This site on a YbaY family lipoprotein from Variovorax posed a problem of mixed chemistry. Its strands and loops set leucines, valines and an isoleucine among acidic, basic and neutral polar residues, so a binder had to cover greasy surface without stranding polar groups away from water.

Target sequence: MTGTVAYRERIALDPAAEVVVQLLDVSRMDAPSTVLAEQRFKADGRQPPFAYELKADAARIDPRMRYAVSARISRGEQLLFINDTQYSVLTQGNGTSANLVLVRVTQSPR

Starting design, an 83-residue helical minibinder: QEEEEEEEKLLTREEALEILDIMESFPSYSLAKEAGEEVLEESPEMTVGEFVKLINKRLALKEASFFRHTFLNVLRAVRARRQ

Predicted complex (target, then binder):
Amino acid sequence: MTGTVAYRERIALDPAAEVVVQLLDVSRMDAPSTVLAEQRFKADGRQPPFAYELKADAARIDPRMRYAVSARISRGEQLLFINDTQYSVLTQGNGTSANLVLVRVTQSPR
Amino acid sequence: QEEEEEEEKLLTREEALEILDIMESFPSYSLAKEAGEEVLEESPEMTVGEFVKLINKRLALKEASFFRHTFLNVLRAVRARRQ
């Protein structure tokens, strides 16, 4: 599974900022989603879009279940960007790639 | 003990309000703050998981599991800053 992570703001990331991309099973309404695959990498002076590749065991994909890709960008403990929409993949007529557009997390100084 | 996750821990009112302020700025979740404030008025103390469940019920969210995922990531960021 492949794709890109981007955001619309004209904000350069600290090279040490970390991009985390996860493949989730989002089928259960009242339980935590299950992470099936994950990639982590540093921005390292790159600009969006950031390419990603998630490697998941195809044998674990159930066509009756729902799967989504999520991503976030953090610098240390500060969350900078996250997707606020579900990007469905793999099943239910969805493909094997997703290009995520993240939203900026407005910091609460409180 | 299989469950010992963040969802089993108690959520403070101050944590809840901070998370809701952040999520209100997200285009998809602009109504979450009002719903969460109503839940807090009805039940002053509850676990993280129950709080999210009650908000999902009030908003009738179609993608409830994804909302939970997003909420937990914001919660983790809030808690990390408070240490």

All structures and binding outcomes here were predicted by computer, not measured. Each variant was built on the best design so far and compared with it, and its mutations, always in the binder, were dropped unless stated otherwise.

## Variant 1

The variant p.Phe66Trp/p.Ala77Lys was predicted to bind more weakly. On binder helix 5, Phe66 had rested against target residues Asn83 to Gln86. Tryptophan also reached the target's Leu24, Val26 and Ser70 and added backbone hydrogen bonds, while Lys77 bonded to the target's Ser74. However, binder Ser65 lost its contacts, perhaps displaced by the larger ring.

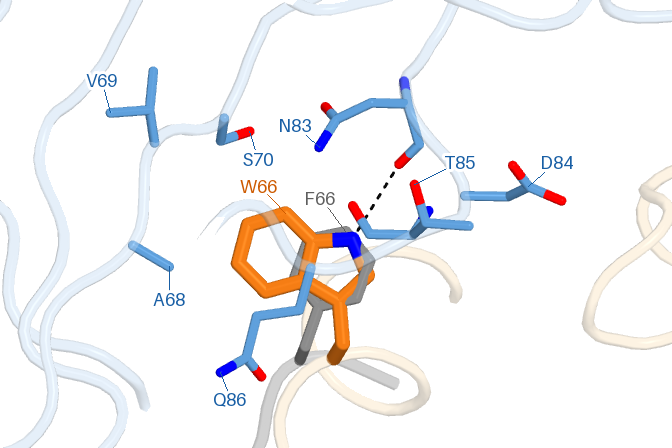
Close-up of p.Phe66Trp near target Ser70 and Asn83 to Gln86, with the old side chain gray, the new one orange and target residues blue. Each close-up shows one of several predicted models, with close polar atoms joined by dashes; the text counts only contacts that most of the models share.

## Variant 2

Predicted binding was essentially unchanged by p.Phe66Met/p.Ala80Gly. Methionine kept only the contact with target Gln86, and glycine nearly let go of target Glu77. New hydrogen bonds from binder Glu63 and Thr70 to the target backbone may have compensated.

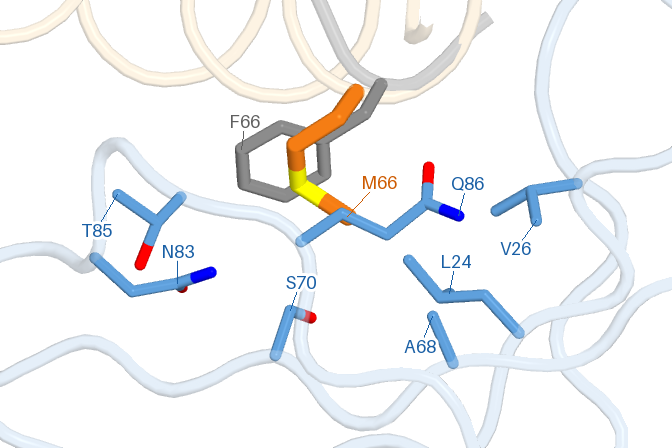
The p.Phe66Met site with target Leu24, Val26, Asn83 and Gln86.

## Variant 3

With p.Glu63Asp/p.Asn73Asp, the binder was predicted to hold more weakly. Asp63, in a loop, stayed against target Gln86, and Asp73 on helix 5 kept asparagine's neighbours, target Arg72 and Ile82. Both aspartates gained salt bridges, to target Arg66 and Arg72 respectively, so the contacts did not explain the decline.

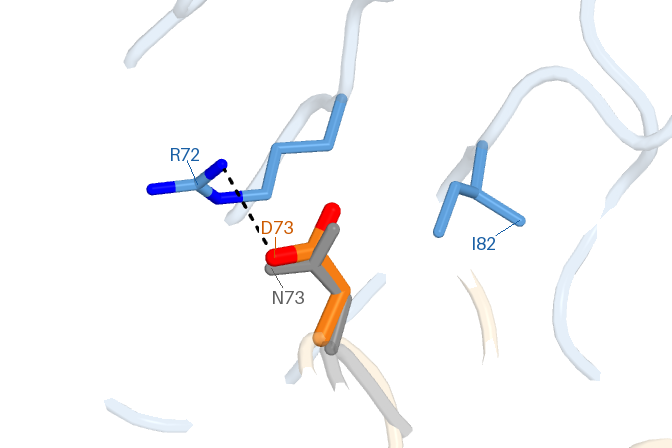
Close-up of p.Asn73Asp with target Arg72 and Ile82.

## Variant 4

The pair p.Glu7Asp/p.Gln83Asn was predicted to bind about as tightly. Shortening the acid on helix 1 mostly removed its contact with target Pro32, suggesting that this contact mattered little. The binder's last residue had no lasting contact in either form.

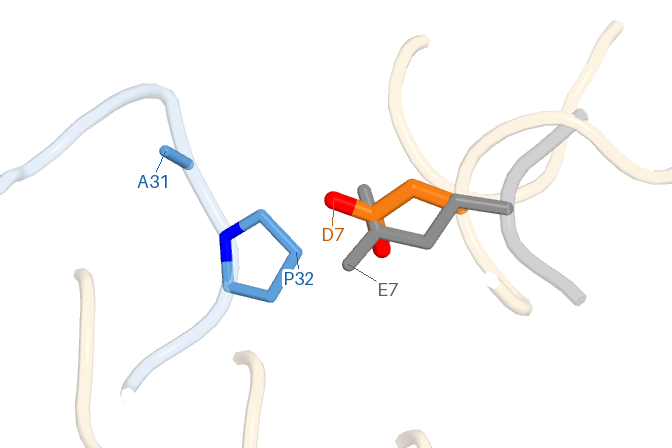
The p.Glu7Asp site beside target Ala31 and Pro32.

## Variant 5

No clear change in binding was predicted for p.Phe26Leu/p.Ala64Met. Binder Phe26, in the loop after helix 2, had covered target Ile82, Asp84, Val103 and Val105. Leucine remained hydrophobic but missed both valines. Met64 on helix 5 lay against target Met29, which alanine had only grazed, possibly offsetting that loss.

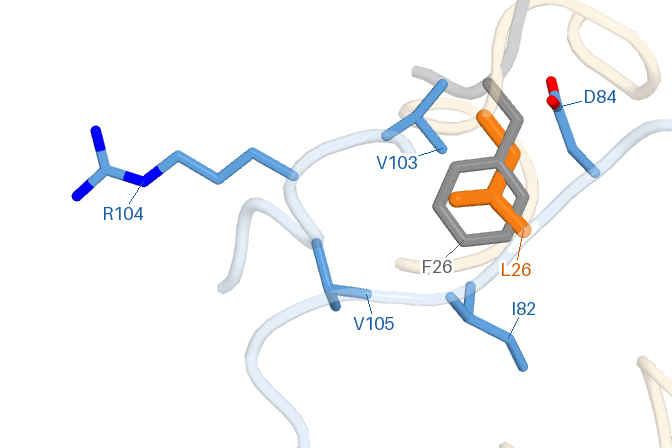
Close-up of p.Phe26Leu with target Ile82, Asp84, Val103 and Val105.

## Variant 6

Weaker binding was predicted for p.Glu18Asp/p.Val74His. On helix 2, Glu18 had lacked a stable partner, whereas aspartate formed a salt bridge with target Arg110 and a hydrogen bond to target Ser108. His74 on helix 5 reached target Val105. Meanwhile, binder Ser28 lost two hydrogen bonds to target Asp84, which may have outweighed these gains.

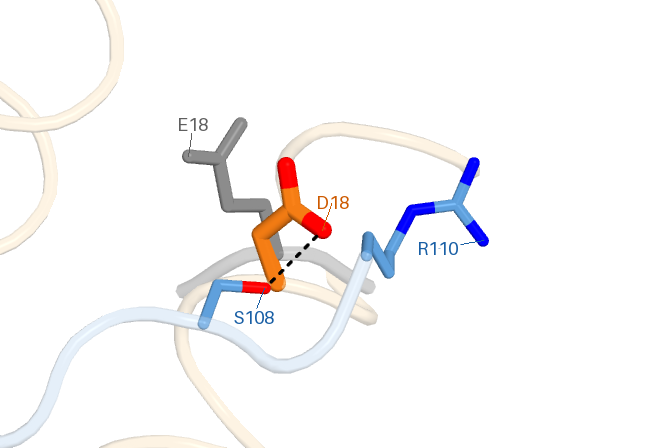
The p.Glu18Asp site with target Ser108 and Arg110.

## Variant 7

The mutations p.Lys53His/p.Ala77Glu left predicted binding much as it was. His53 on helix 4 hydrogen-bonded to target Asp30, which lysine had hardly reached. Glu77 kept alanine's contact with target Leu79 and bonded to its backbone. Exposed hydrogen bonds compete with water, which may explain the lack of benefit.

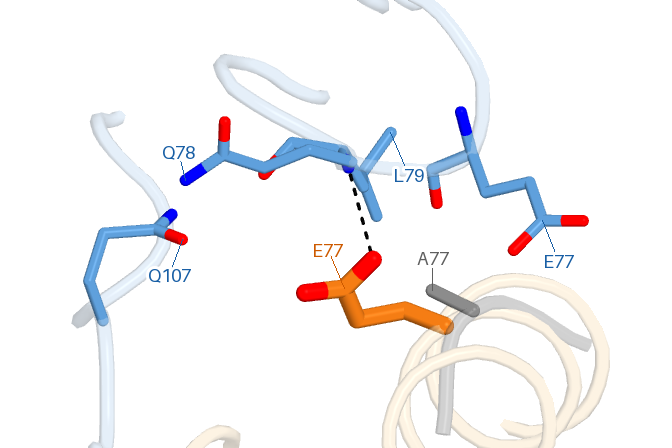
Close-up of p.Ala77Glu with target Glu77, Gln78, Leu79 and Gln107.

## Variant 8

The variant p.Phe26Lys/p.Phe66Tyr was predicted to bind far more weakly. The complex could not be modelled reliably, leaving no new contacts to read. A charge in place of the ring covering target Ile82, Val103 and Val105 was a plausible cause, although tyrosine's added hydroxyl could also have contributed.

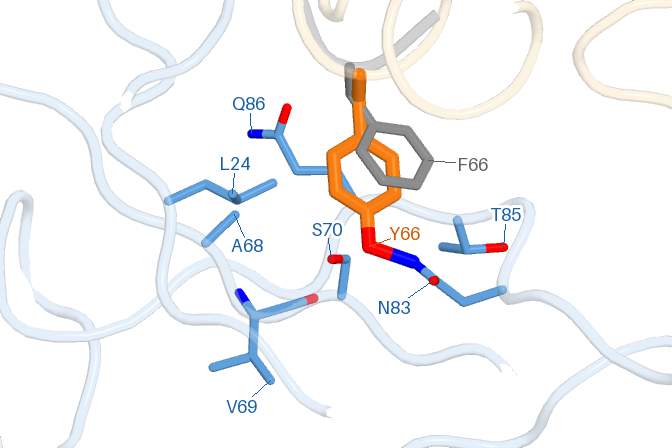
The p.Phe66Tyr site with target Leu24, Ser70, Asn83 and Gln86.

## Variant 9

Carrying p.Ser28Val/p.Ala80Gly, the design was expected to bind more weakly. Binder Ser28, in the same loop as Phe26, had hydrogen-bonded to target Asp84 through both backbone and hydroxyl. Valine, lacking a hydroxyl, kept only the bond from its backbone. Gly80 again drew away from target Glu77, but it had been tolerated in variant 2, making valine the likelier cause.

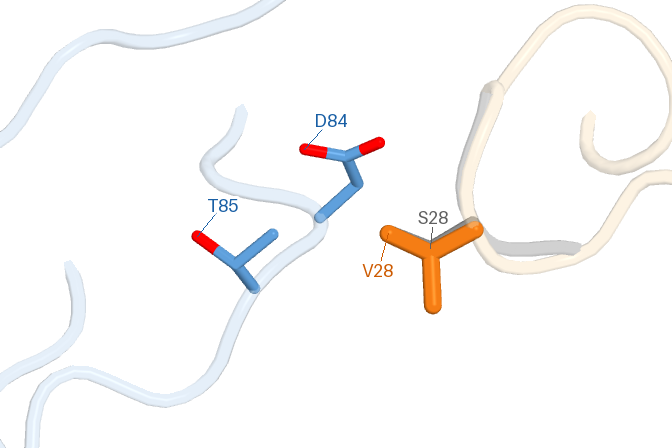
Close-up of p.Ser28Val with target Asp84 and Thr85.

## Variant 10

Binding was predicted to stay about level with p.Phe26Leu/p.Asn73Glu. Leucine again kept target Ile82 and Asp84 while losing the two valines. Glu73 retained asparagine's contacts and added a salt bridge to target Arg72. As in variant 3, pairing with that arginine brought no evident net gain.

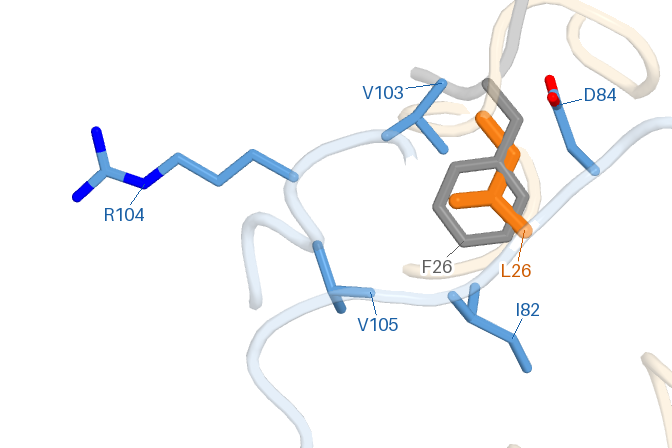
The p.Phe26Leu site among target Ile82, Asp84, Val103 and Val105.

## Variant 11

Far weaker binding was predicted for p.Phe26Lys/p.Gln83Val, and no dependable arrangement of the complex emerged. Binder Gln83 had held no lasting contact, and Lys26 was shared with variant 8. The likely problem was therefore the cost of burying a charge against a largely hydrophobic patch.

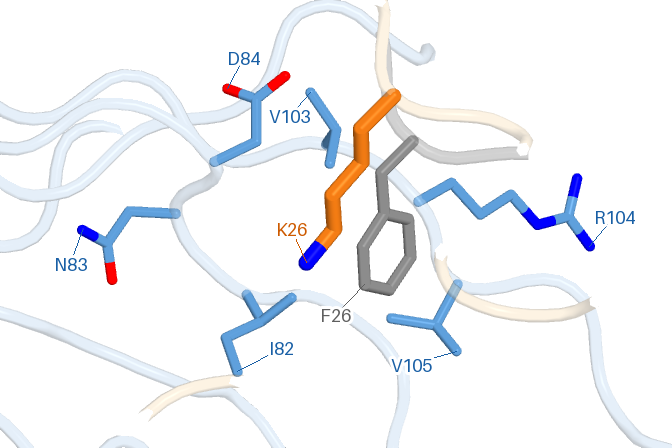
Close-up of p.Phe26Lys with target Ile82, Asp84, Val103 and Val105.

## Variant 12

The combination p.Ile22Ser/p.Phe66Leu was predicted to bind about equally well. Ser22 on helix 2 bonded to the backbone of target Thr106, which isoleucine had only brushed. Leu66 lost target Asn83 but still covered Asp84 to Gln86, suggesting that an aromatic ring was not essential here.

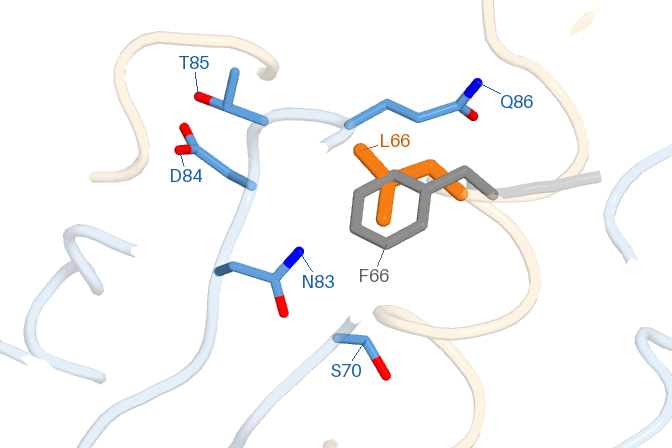
The p.Phe66Leu site with target Ser70 and Asn83 to Gln86.

## Variant 13

The variant p.Glu18Asp/p.Thr70Val was predicted to bind far more tightly and became the best design so far. Asp18 formed a salt bridge with target Arg110 that glutamate had not. Val70 on helix 5, like threonine, only skimmed target Ile82 and Asn83, though a nonpolar group may have suited the isoleucine better. Binder His69 also settled against target Ser70. Because Asp18 had appeared in the unfavorable variant 6 and Val70 was never tested alone, the credit could not be divided.

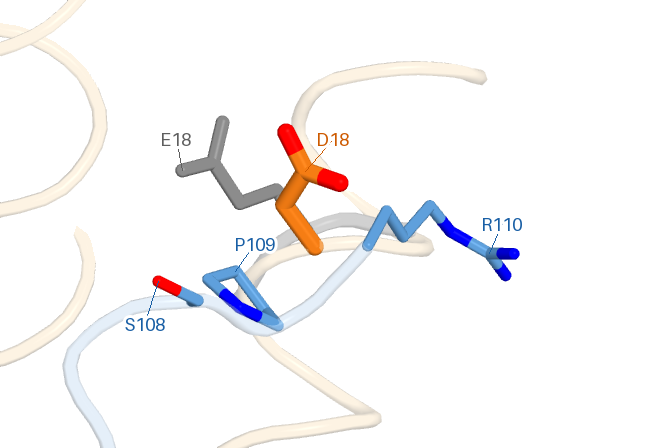
Close-up of p.Glu18Asp with target Ser108, Pro109 and Arg110.

## Variant 14

With p.Ser28His/p.Ser65Ile, binding was predicted to be much weaker. His28 kept two hydrogen bonds to target Asp84 and touched Thr85, but lost serine's bond to the Asp84 backbone. On helix 5, Ser65 had touched target Val26 and bonded to the Arg28 backbone, whereas isoleucine met target Gln86 instead. Binder Glu7, Lys53 and Glu63 also lost contacts, suggesting that the added bulk had shifted the binder.

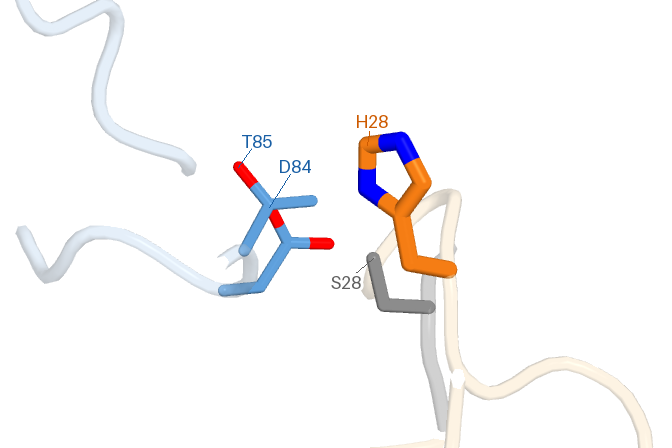
The p.Ser28His site with target Asp84 and Thr85.

## Variant 15

Tighter binding was predicted for p.Glu3Asp/p.Ser65Gly, and both mutations were carried forward. Asp3 on helix 1 touched target Pro32, as glutamate had. Gly65 gave up serine's hydrogen bond and made only glancing contacts, but binder Arg68 now bonded to the backbone of target Met29, and binder Leu72 met Pro32. Removing a side chain may have let this target loop settle against helix 5, although neither mutation was tested alone.

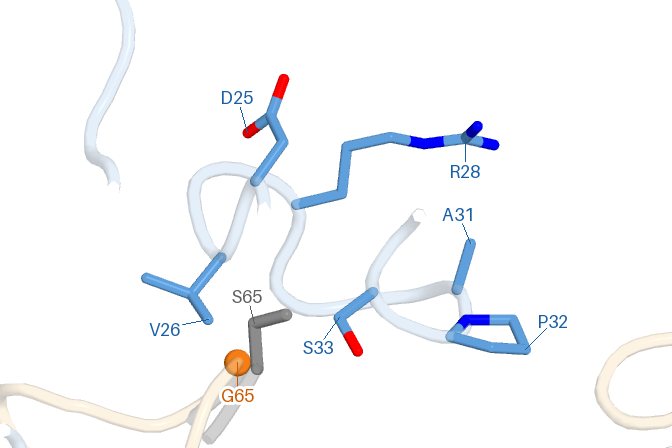
Close-up of p.Ser65Gly with target Val26, Arg28, Pro32 and Ser33.

## Variant 16

The pair p.Ile19Thr/p.Ala77Ser was predicted to bind more weakly. Position 19 on helix 2 had no persistent target contact before or after. Ser77 stayed against target Leu79 and added a bond to its backbone, but binder Leu72 lost target Pro32. Both new residues favor helices less than those they replaced, a possible cost that contacts would not reveal.

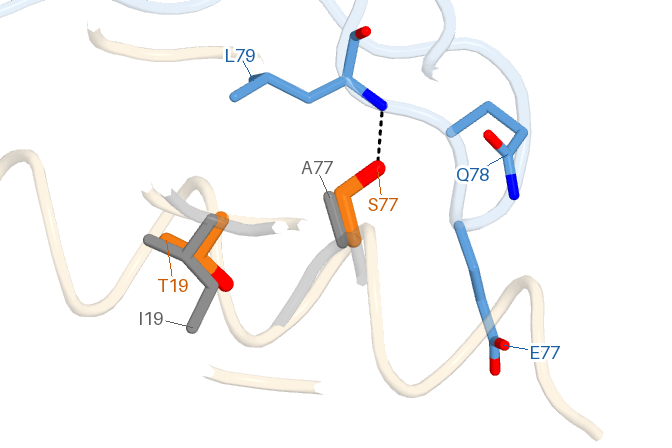
Close-up of p.Ala77Ser and p.Ile19Thr with target Glu77, Gln78 and Leu79.

## Variant 17

Binding was predicted to be far weaker after p.Asp18Glu/p.Phe66Asn. Asp18 had lain against target Pro109 and Arg110, while the restored glutamate only grazed target Ser108. Asn66 kept just target Gln86. Methionine had done likewise without penalty, so asparagine's polarity, the loss of Asp18, or both were probably responsible.

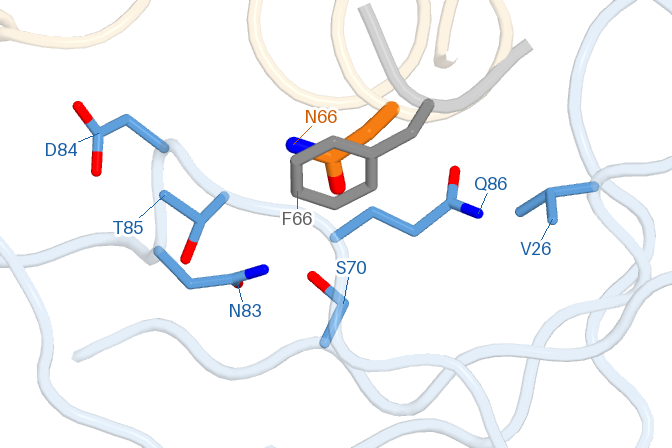
The p.Phe66Asn site with target Val26, Ser70 and Asn83 to Gln86.

## What this target wants

The best design overall was variant 15, carrying p.Glu3Asp/p.Glu18Asp/p.Ser65Gly/p.Thr70Val. It was predicted to bind far more tightly than the start, with a confidently modelled interface.

Final design: QEDEEEEEKLLTREEALDILDIMESFPSYSLAKEAGEEVLEESPEMTVGEFVKLINKRLALKEAGFFRHVFLNVLRAVRARRQ

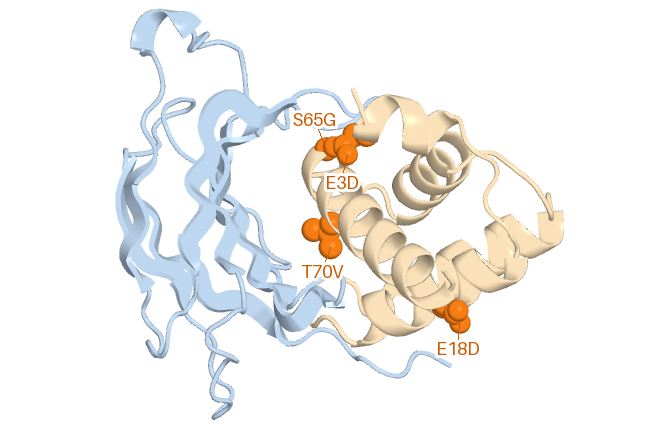
The final complex, with the target pale blue, the binder pale orange and side chains that differ from the start as orange spheres.

The predictions favored an interface carried by the binder's loop after helix 2 and by helix 5. Binder position 26 called for a hydrophobic side chain, phenylalanine or leucine, against target Ile82, and position 28 for serine, hydrogen-bonded to target Asp84. At binder position 66, phenylalanine, leucine or methionine suited the stretch around target Gln86. Binder His69, never varied, bonded to target Ser70.

The predicted gains came in pairs: binder Asp18, near target Arg110, with Val70, near target Ile82; and binder Asp3 with Gly65, beside the target loop bearing Met29 and Pro32.

The predictions argued most clearly against lysine at binder position 26. Larger residues at binder positions 28 and 65, and tryptophan, tyrosine or asparagine at 66, also looked unfavorable, though each came with a second mutation. Extra hydrogen bonds or salt bridges were no guarantee of tighter predicted binding, especially when existing contacts were lost.